# Nanobody edits against dephospho-CoA kinase

The target was dephospho-CoA kinase from Actinomycetes, the enzyme that catalyses the last step of coenzyme A biosynthesis. The site was a mostly helical surface with adjoining loops, carrying both nonpolar and charged side chains.

Target sequence: MLRMGLTGGIGSGKSTVAGLLAARGAWIVDADRIAREVVEPGTPGLAAVVEAFGPGVLTAEGTLDRPALAAIVFADPAARATLDGIVHPLVRARAAEVVAAAPPDAVVVQDVPLLVETGQAASYDLVLVVETDPETRVRRLVQRGLTEDDARARIAAQATDEQRRAVADVVLDNSGTAAELEAQVERFWAERVAPALR

Starting nanobody (119 residues): ELQLVESGGGLVQAGGSLTVSCAASGFTVSNSLLGWSRQAPGKERELVAAITGPEHINYADTVKGRFTISRDNAKNTLYLQMNSLKPEDTAMYYCAKAYFHGFKLTYYWGQGTQVTVSG

Predicted structure:
Amino acid sequence: MLRMGLTGGIGSGKSTVAGLLAARGAWIVDADRIAREVVEPGTPGLAAVVEAFGPGVLTAEGTLDRPALAAIVFADPAARATLDGIVHPLVRARAAEVVAAAPPDAVVVQDVPLLVETGQAASYDLVLVVETDPETRVRRLVQRGLTEDDARARIAAQATDEQRRAVADVVLDNSGTAAELEAQVERFWAERVAPALR
Amino acid sequence: ELQLVESGGGLVQAGGSLTVSCAASGFTVSNSLLGWSRQAPGKERELVAAITGPEHINYADTVKGRFTISRDNAKNTLYLQMNSLKPEDTAMYYCAKAYFHGFKLTYYWGQGTQVTVSG
């Protein structure tokens, strides 16, 4: 089994690369989806978060009130450690279940948007970084409904391209056309993935 | 461009009061994760107050009862009222906008304003 970490800055088009890898038979594990899943209503994860932080972290609909939780952990390092101690084991256990369902010789790609910021690079056999020029990232975020200023601030609040390159085994450039990106994925697969499967 | 511009710092006597402000542009303060951090010389930056909404305000233990965070939505400005100041409160004070994604916080910082408490 080959385990890859896939990351990239907000607006880089990481999901497009994940789709191209899936089309080649990669087994995609979406860390953001898992993190949301483990604290959905009715889960042990949400119950544990409410027990630790009180019912004020719930919306009227019984879902996690992320702004309320963020305010608590923003001001309090101990609260942040408590939250990490609840969520990290649940995300890890659920990710392991998804990986265990994959074939023993599978290529598993874990899509981890904050891979660098959370120090997870050493957990993977390969780290794949998707880069896109800052102006293209801004345009994509604006198309999604952010203001230009908020898009630039979110980019600035994440790791830099230099920080991501420092942990990357491969960098894919998504500043060009879809065909140019697909050619890079094809070359990466042929050079780094296919040999490891033999 | 999004900006956070702090002002109102200065020299104040121990036991005195000071208000620092953070003028925001490029977003509205009413729906944002906002706070004040401080960094003393040779120390790590520490969060002193956070505000997410009228009912979601948190303070560090070291400033509880002395500091009050607030915002003025009409002026798009965040405030920190500091009372009963101590020499230990001497630091560069930074306004911050936080982003919460997948249980991780990332931050956009202002340039800071110096508060010096003498005596």

The structures and binding effects below may be plausible, but all were computed and none was measured. Numbering runs sequentially along each chain, without an antibody scheme.

In the starting model, the binder's CDR2 lay along target residues 68 to 74. CDR3 reached across several parts of the site, including the target helices bearing Asp32, Leu83 and Ala153.

## 1. p.Glu55Lys, p.His101Ser and p.Lys104Glu

The design combining p.Glu55Lys, p.His101Ser and p.Lys104Glu scored level with the start, which stayed the best design so far. CDR2 position 55 had no lasting target contact with either charge. In CDR3, Ser101 gave up histidine's hydrogen bond to target Asp32, while Glu104 still touched target Leu114 and Thr118 but sat near the like-charged Asp84. New hydrogen bonds from binder Asn58 and the Phe103 backbone may have offset those costs.

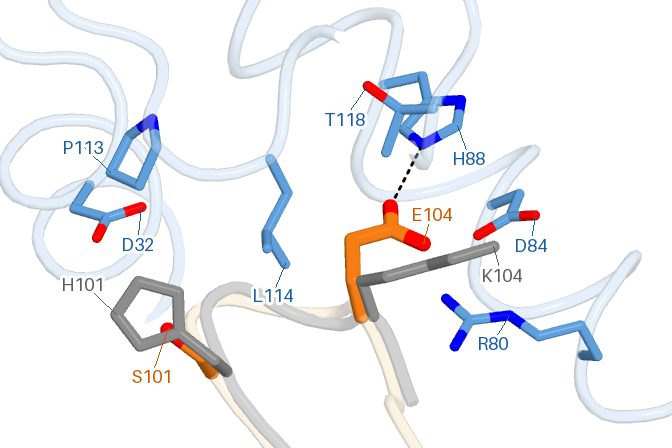
The p.Lys104Glu and p.His101Ser edits, with old side chains in gray, new ones in orange, and target residues including Asp32, Asp84 and Leu114 in blue. These views use one predicted model apiece and draw its polar contacts as dashes; the description keeps to bonds found in a majority of the models.

## 2. p.Gly102Leu

The p.Gly102Leu edit was predicted to strengthen binding and was carried forward. Glycine at this CDR3 position had made no consistent contact, whereas leucine rested against target Asp32 and Arg36. Charged residues also have carbon stems, and covering these probably explained the gain.

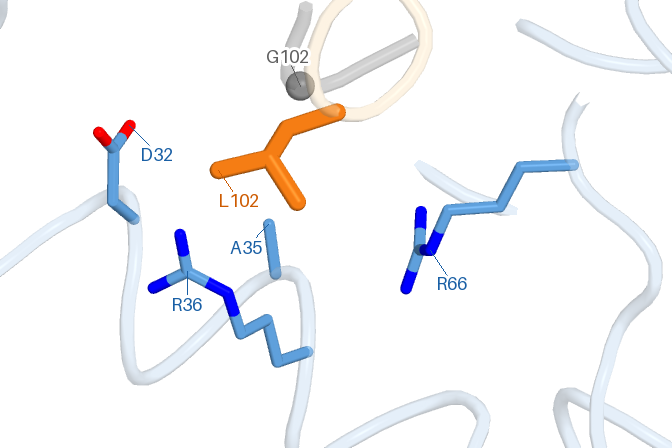
The p.Gly102Leu edit beside target Asp32, Ala35, Arg36 and Arg66.

## 3. p.Gly26Tyr

With p.Gly26Tyr, the design scored below the best design so far. The CDR1 glycine had only grazed target Asp149 and Asp150. Tyrosine made fuller contact with Asp149, so local contacts did not explain the drop. The loop may have needed glycine's backbone freedom.

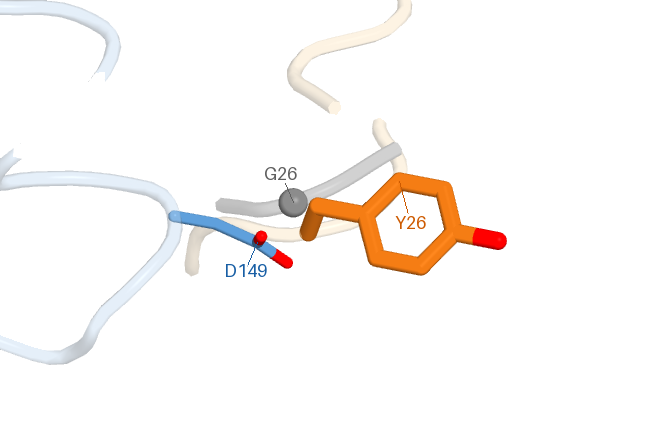
The p.Gly26Tyr edit next to target Asp149.

## 4. p.Tyr108Glu

The predicted effect of p.Tyr108Glu was negative. Tyrosine at the end of CDR3 had leaned on target Ala156, but glutamate merely brushed Ala153. Binder Tyr99 also lost contact with target Ala153 and Ala157. A carboxylate was probably a poor substitute for a ring on this alanine-rich helix face.

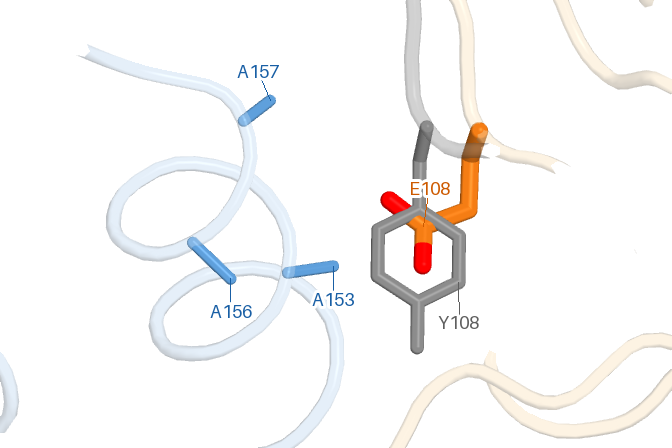
The p.Tyr108Glu edit with target Ala153, Ala156 and Ala157.

## 5. p.Phe100Tyr, p.Leu105Arg and p.Tyr107Thr

Together, p.Phe100Tyr, p.Leu105Arg and p.Tyr107Thr made the nanobody far less likely to bind, by the model. Phe100 had touched target Ala70 and Val73, while Leu105 and Tyr107 had both met target Phe74. The variant could not be placed reliably, leaving its contacts unknown. Adding a charge and removing a ring around that phenylalanine plausibly hurt, but none of these CDR3 edits could be blamed individually.

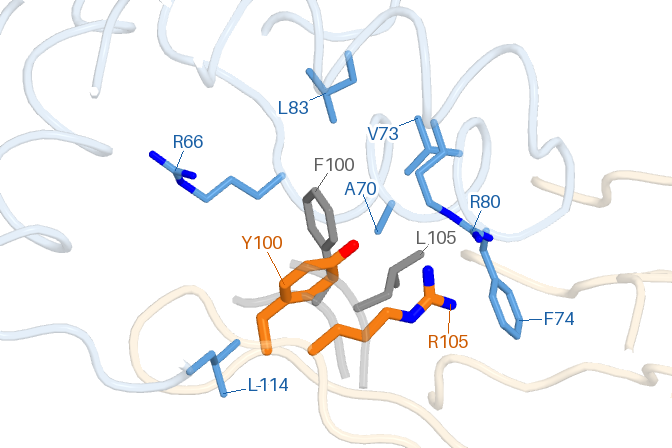
The p.Phe100Tyr and p.Leu105Arg edits, overlaid on the earlier design's pose, near target Ala70, Val73, Phe74 and Arg80.

## 6. p.Phe100Val

The p.Phe100Val edit left predicted binding about the same and was not kept. Valine retained the contact with target Ala70 and lost the one with Val73, while binder Leu47 gained a backbone hydrogen bond to target Ala75. The aromatic ring at position 100 appeared dispensable.

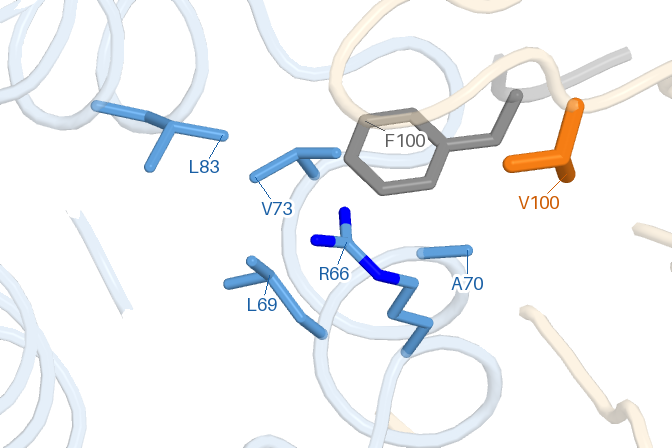
The p.Phe100Val edit among target Leu69, Ala70 and Val73.

## 7. p.Phe100Trp, p.Leu102Gln and p.Tyr107Phe

A design carrying p.Phe100Trp, p.Leu102Gln and p.Tyr107Phe scored far below the best design so far. The original residues had covered target Ala70 and Val73, Asp32 and Arg36, and Phe74, respectively. No trustworthy arrangement emerged for the variant. Crowding by tryptophan, the polarity of glutamine or the missing tyrosine hydroxyl could each have contributed.

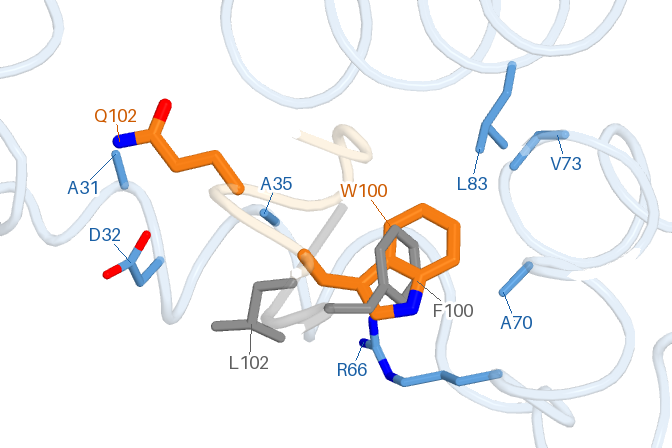
The p.Phe100Trp and p.Leu102Gln edits with target Asp32, Arg66, Ala70 and Val73.

## 8. p.Phe103Lys

On its own, p.Phe103Lys was predicted to weaken binding greatly. This CDR3 phenylalanine had occupied a hydrophobic pocket lined by target Ala35, Val39, Leu64, Leu69, Leu83 and Val87. With lysine, the model could not settle on a binding position. The likely cause was losing the ring and offering a charge to a lining that could not compensate for it.

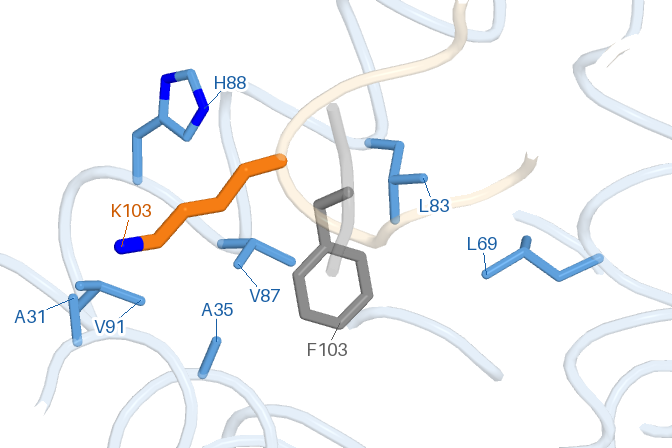
The p.Phe103Lys edit amid target Ala35, Leu69, Leu83 and Val87.

## 9. p.Val29Leu, p.Leu34Val and p.Lys104Tyr

The combined predicted effect of p.Val29Leu, p.Leu34Val and p.Lys104Tyr was neutral, and none was retained. In CDR1, position 29 stayed out of regular contact, and position 34 only skimmed target Phe74 before and after. Tyr104 met target Leu114 and Thr118 as lysine had, so its ring found no new partner.

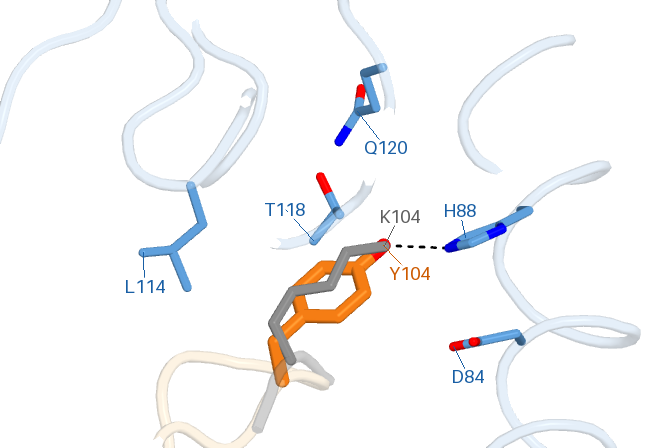
The p.Lys104Tyr edit near target Asp84, His88, Leu114 and Thr118.

## 10. p.Leu102His

By the model, p.Leu102His made the design less likely to bind. Histidine stayed against target Asp32 but lost leucine's contact with Arg36, and binder Leu105 parted from target Arg80. Alongside the glycine comparison, this suggested that position 102 benefited from a nonpolar side chain able to reach target Arg36.

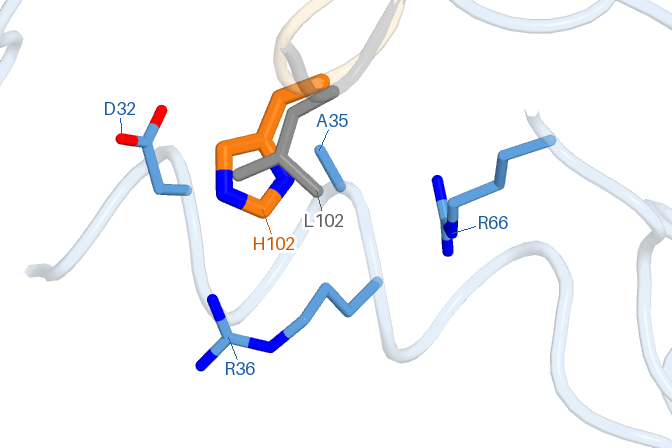
The p.Leu102His edit beside target Asp32, Ala35 and Arg36.

## 11. p.Thr52Ser, p.Glu55Gly and p.Lys104Leu

The design with p.Thr52Ser, p.Glu55Gly and p.Lys104Leu scored above the best design so far and replaced it, adding all three edits to Leu102. In CDR2, Ser52 touched target Pro67 where threonine had touched Ala71, and position 55 still had no regular partner. Leu104 lay against target Leu114, a sensible nonpolar pairing, though without lysine's contact to Thr118.

The binder's framework residue Leu47 also gained a backbone hydrogen bond with target Ala75. That bond had appeared in neutral designs too, so it was unlikely to be the whole explanation, and no single edit could be credited.

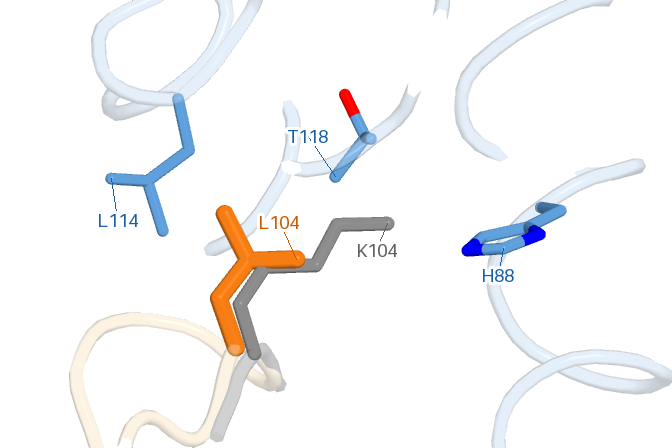
The p.Lys104Leu edit with target His88, Leu114 and Thr118.

## 12. p.Ala50Trp

For p.Ala50Trp, the predicted effect was strongly negative. The small CDR2 alanine had fitted against target Ala71 and Phe74, and the tryptophan variant yielded no dependable complex. There was probably too little room for an indole where a methyl group already reached the target.

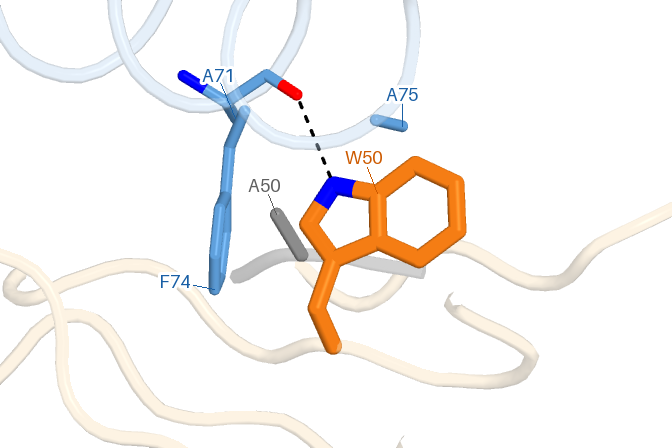
The p.Ala50Trp edit next to target Ala71, Phe74 and Ala75.

## 13. p.Tyr99Phe

After p.Tyr99Phe, the design scored on a par with the best design so far, and tyrosine stayed. Either ring at this CDR3 position lay across target Ala153, Arg154 and Ala157, suggesting that the hydroxyl added little.

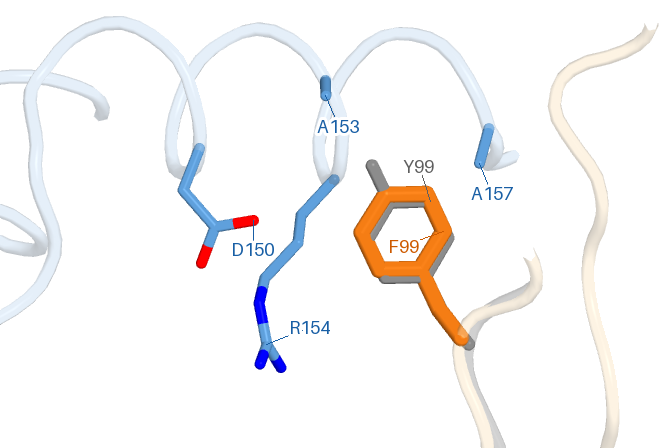
The p.Tyr99Phe edit along target Asp150, Ala153, Arg154 and Ala157.

## 14. p.Asn58Leu

Binding was predicted to weaken with p.Asn58Leu. The CDR2 asparagine had hydrogen-bonded to the backbone of target Ala71 and Ile72. Leucine, whose side chain cannot form such bonds, kept only a contact with Ile72, and binder Leu47 lost its backbone bond to target Ala75. The amide probably helped hold this edge of the interface in register.

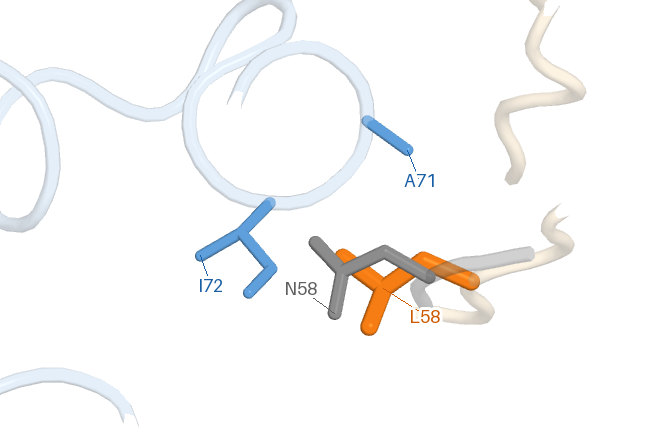
The p.Asn58Leu edit beside target Ala71 and Ile72.

## 15. p.Phe100Ser

The p.Phe100Ser edit made the nanobody more likely to bind, by the model, and was carried forward. Phenylalanine had been touching target Leu69 and Ala70, whereas serine made no persistent contact. Other binder residues gained contacts: His101 with target Asp32, Leu105 with target Phe74, and Tyr108 with target Ala153.

A small polar residue may have let the rest of CDR3 settle better. Valine had been neutral in an earlier background, so removing the ring was not necessarily enough.

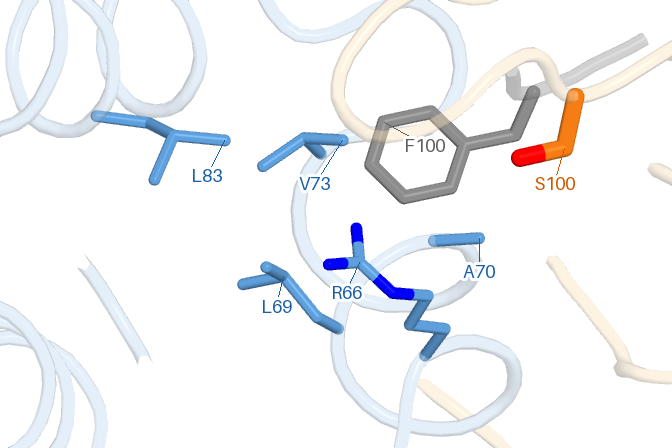
The p.Phe100Ser edit near target Arg66, Leu69, Ala70 and Val73.

## 16. p.Tyr99Arg

With p.Tyr99Arg, the design scored far below the best design so far. Tyrosine had hydrogen-bonded to target Asp150 and covered Ala153, Arg154 and Ala157, of which arginine retained only Ala157. Binder His101 and Leu102 also lost hold of target Asp32. Since phenylalanine had been tolerated, losing the ring or bringing a positive charge near target Arg154 was a likelier cause than losing the hydroxyl.

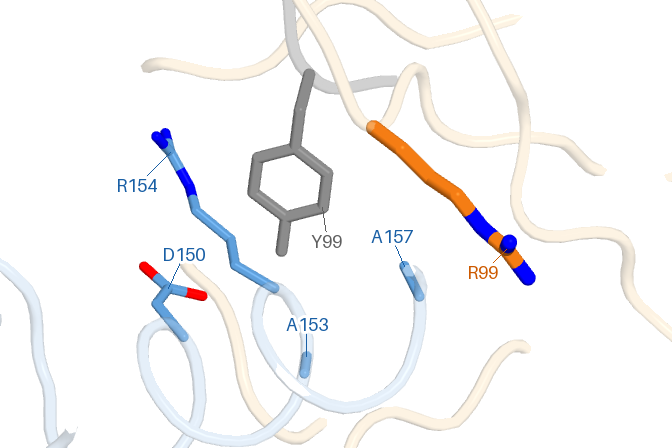
The p.Tyr99Arg edit with target Asp150, Ala153, Arg154 and Ala157.

## 17. p.Phe27Ala

The p.Phe27Ala edit had essentially no predicted effect and was not adopted. Neither side chain at this CDR1 position engaged the target consistently, which fitted the result.

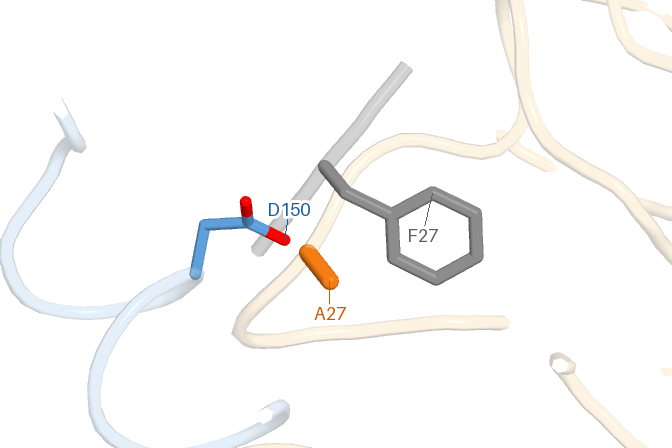
The p.Phe27Ala edit shown with target Asp150.

## The final design and what the predictions favored

Design 15 was the best overall and scored far above the start. It carried p.Thr52Ser, p.Glu55Gly, p.Phe100Ser, p.Gly102Leu and p.Lys104Leu, and its interface was modelled with confidence.

Final sequence: ELQLVESGGGLVQAGGSLTVSCAASGFTVSNSLLGWSRQAPGKERELVAAISGPGHINYADTVKGRFTISRDNAKNTLYLQMNSLKPEDTAMYYCAKAYSHLFLLTYYWGQGTQVTVSG

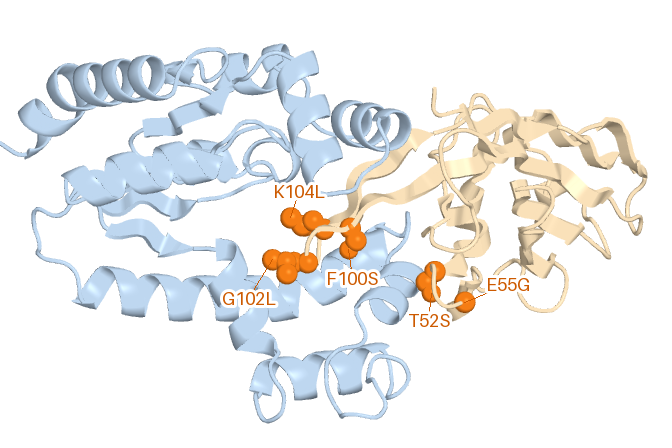
The whole final complex, with the target in pale blue, the binder in pale orange and side chains that differ from the start as orange spheres.

The predictions favored a binder anchored by CDR3, with Phe103 in the target's hydrophobic pocket and an aromatic ring at position 99 against the target helix bearing Ala153. Binder Tyr108 was preferred to glutamate on that same helix. At position 102, leucine covered target Asp32 and Arg36 and did better than glycine or histidine, while position 100 did best as a small serine.

In CDR2, the model preferred a small residue at 50 and a hydrogen-bonding asparagine at 58. Binder Ser52, Gly55 and Leu104 were supported only as a group, and the case for keeping Leu105 and Tyr107 around target Phe74 also rested on combined edits.

The edits to avoid, by these predictions, were lysine at binder position 103, arginine at 99, glutamate at 108, bulky rings at 26 or 50, and a nonpolar replacement for Asn58.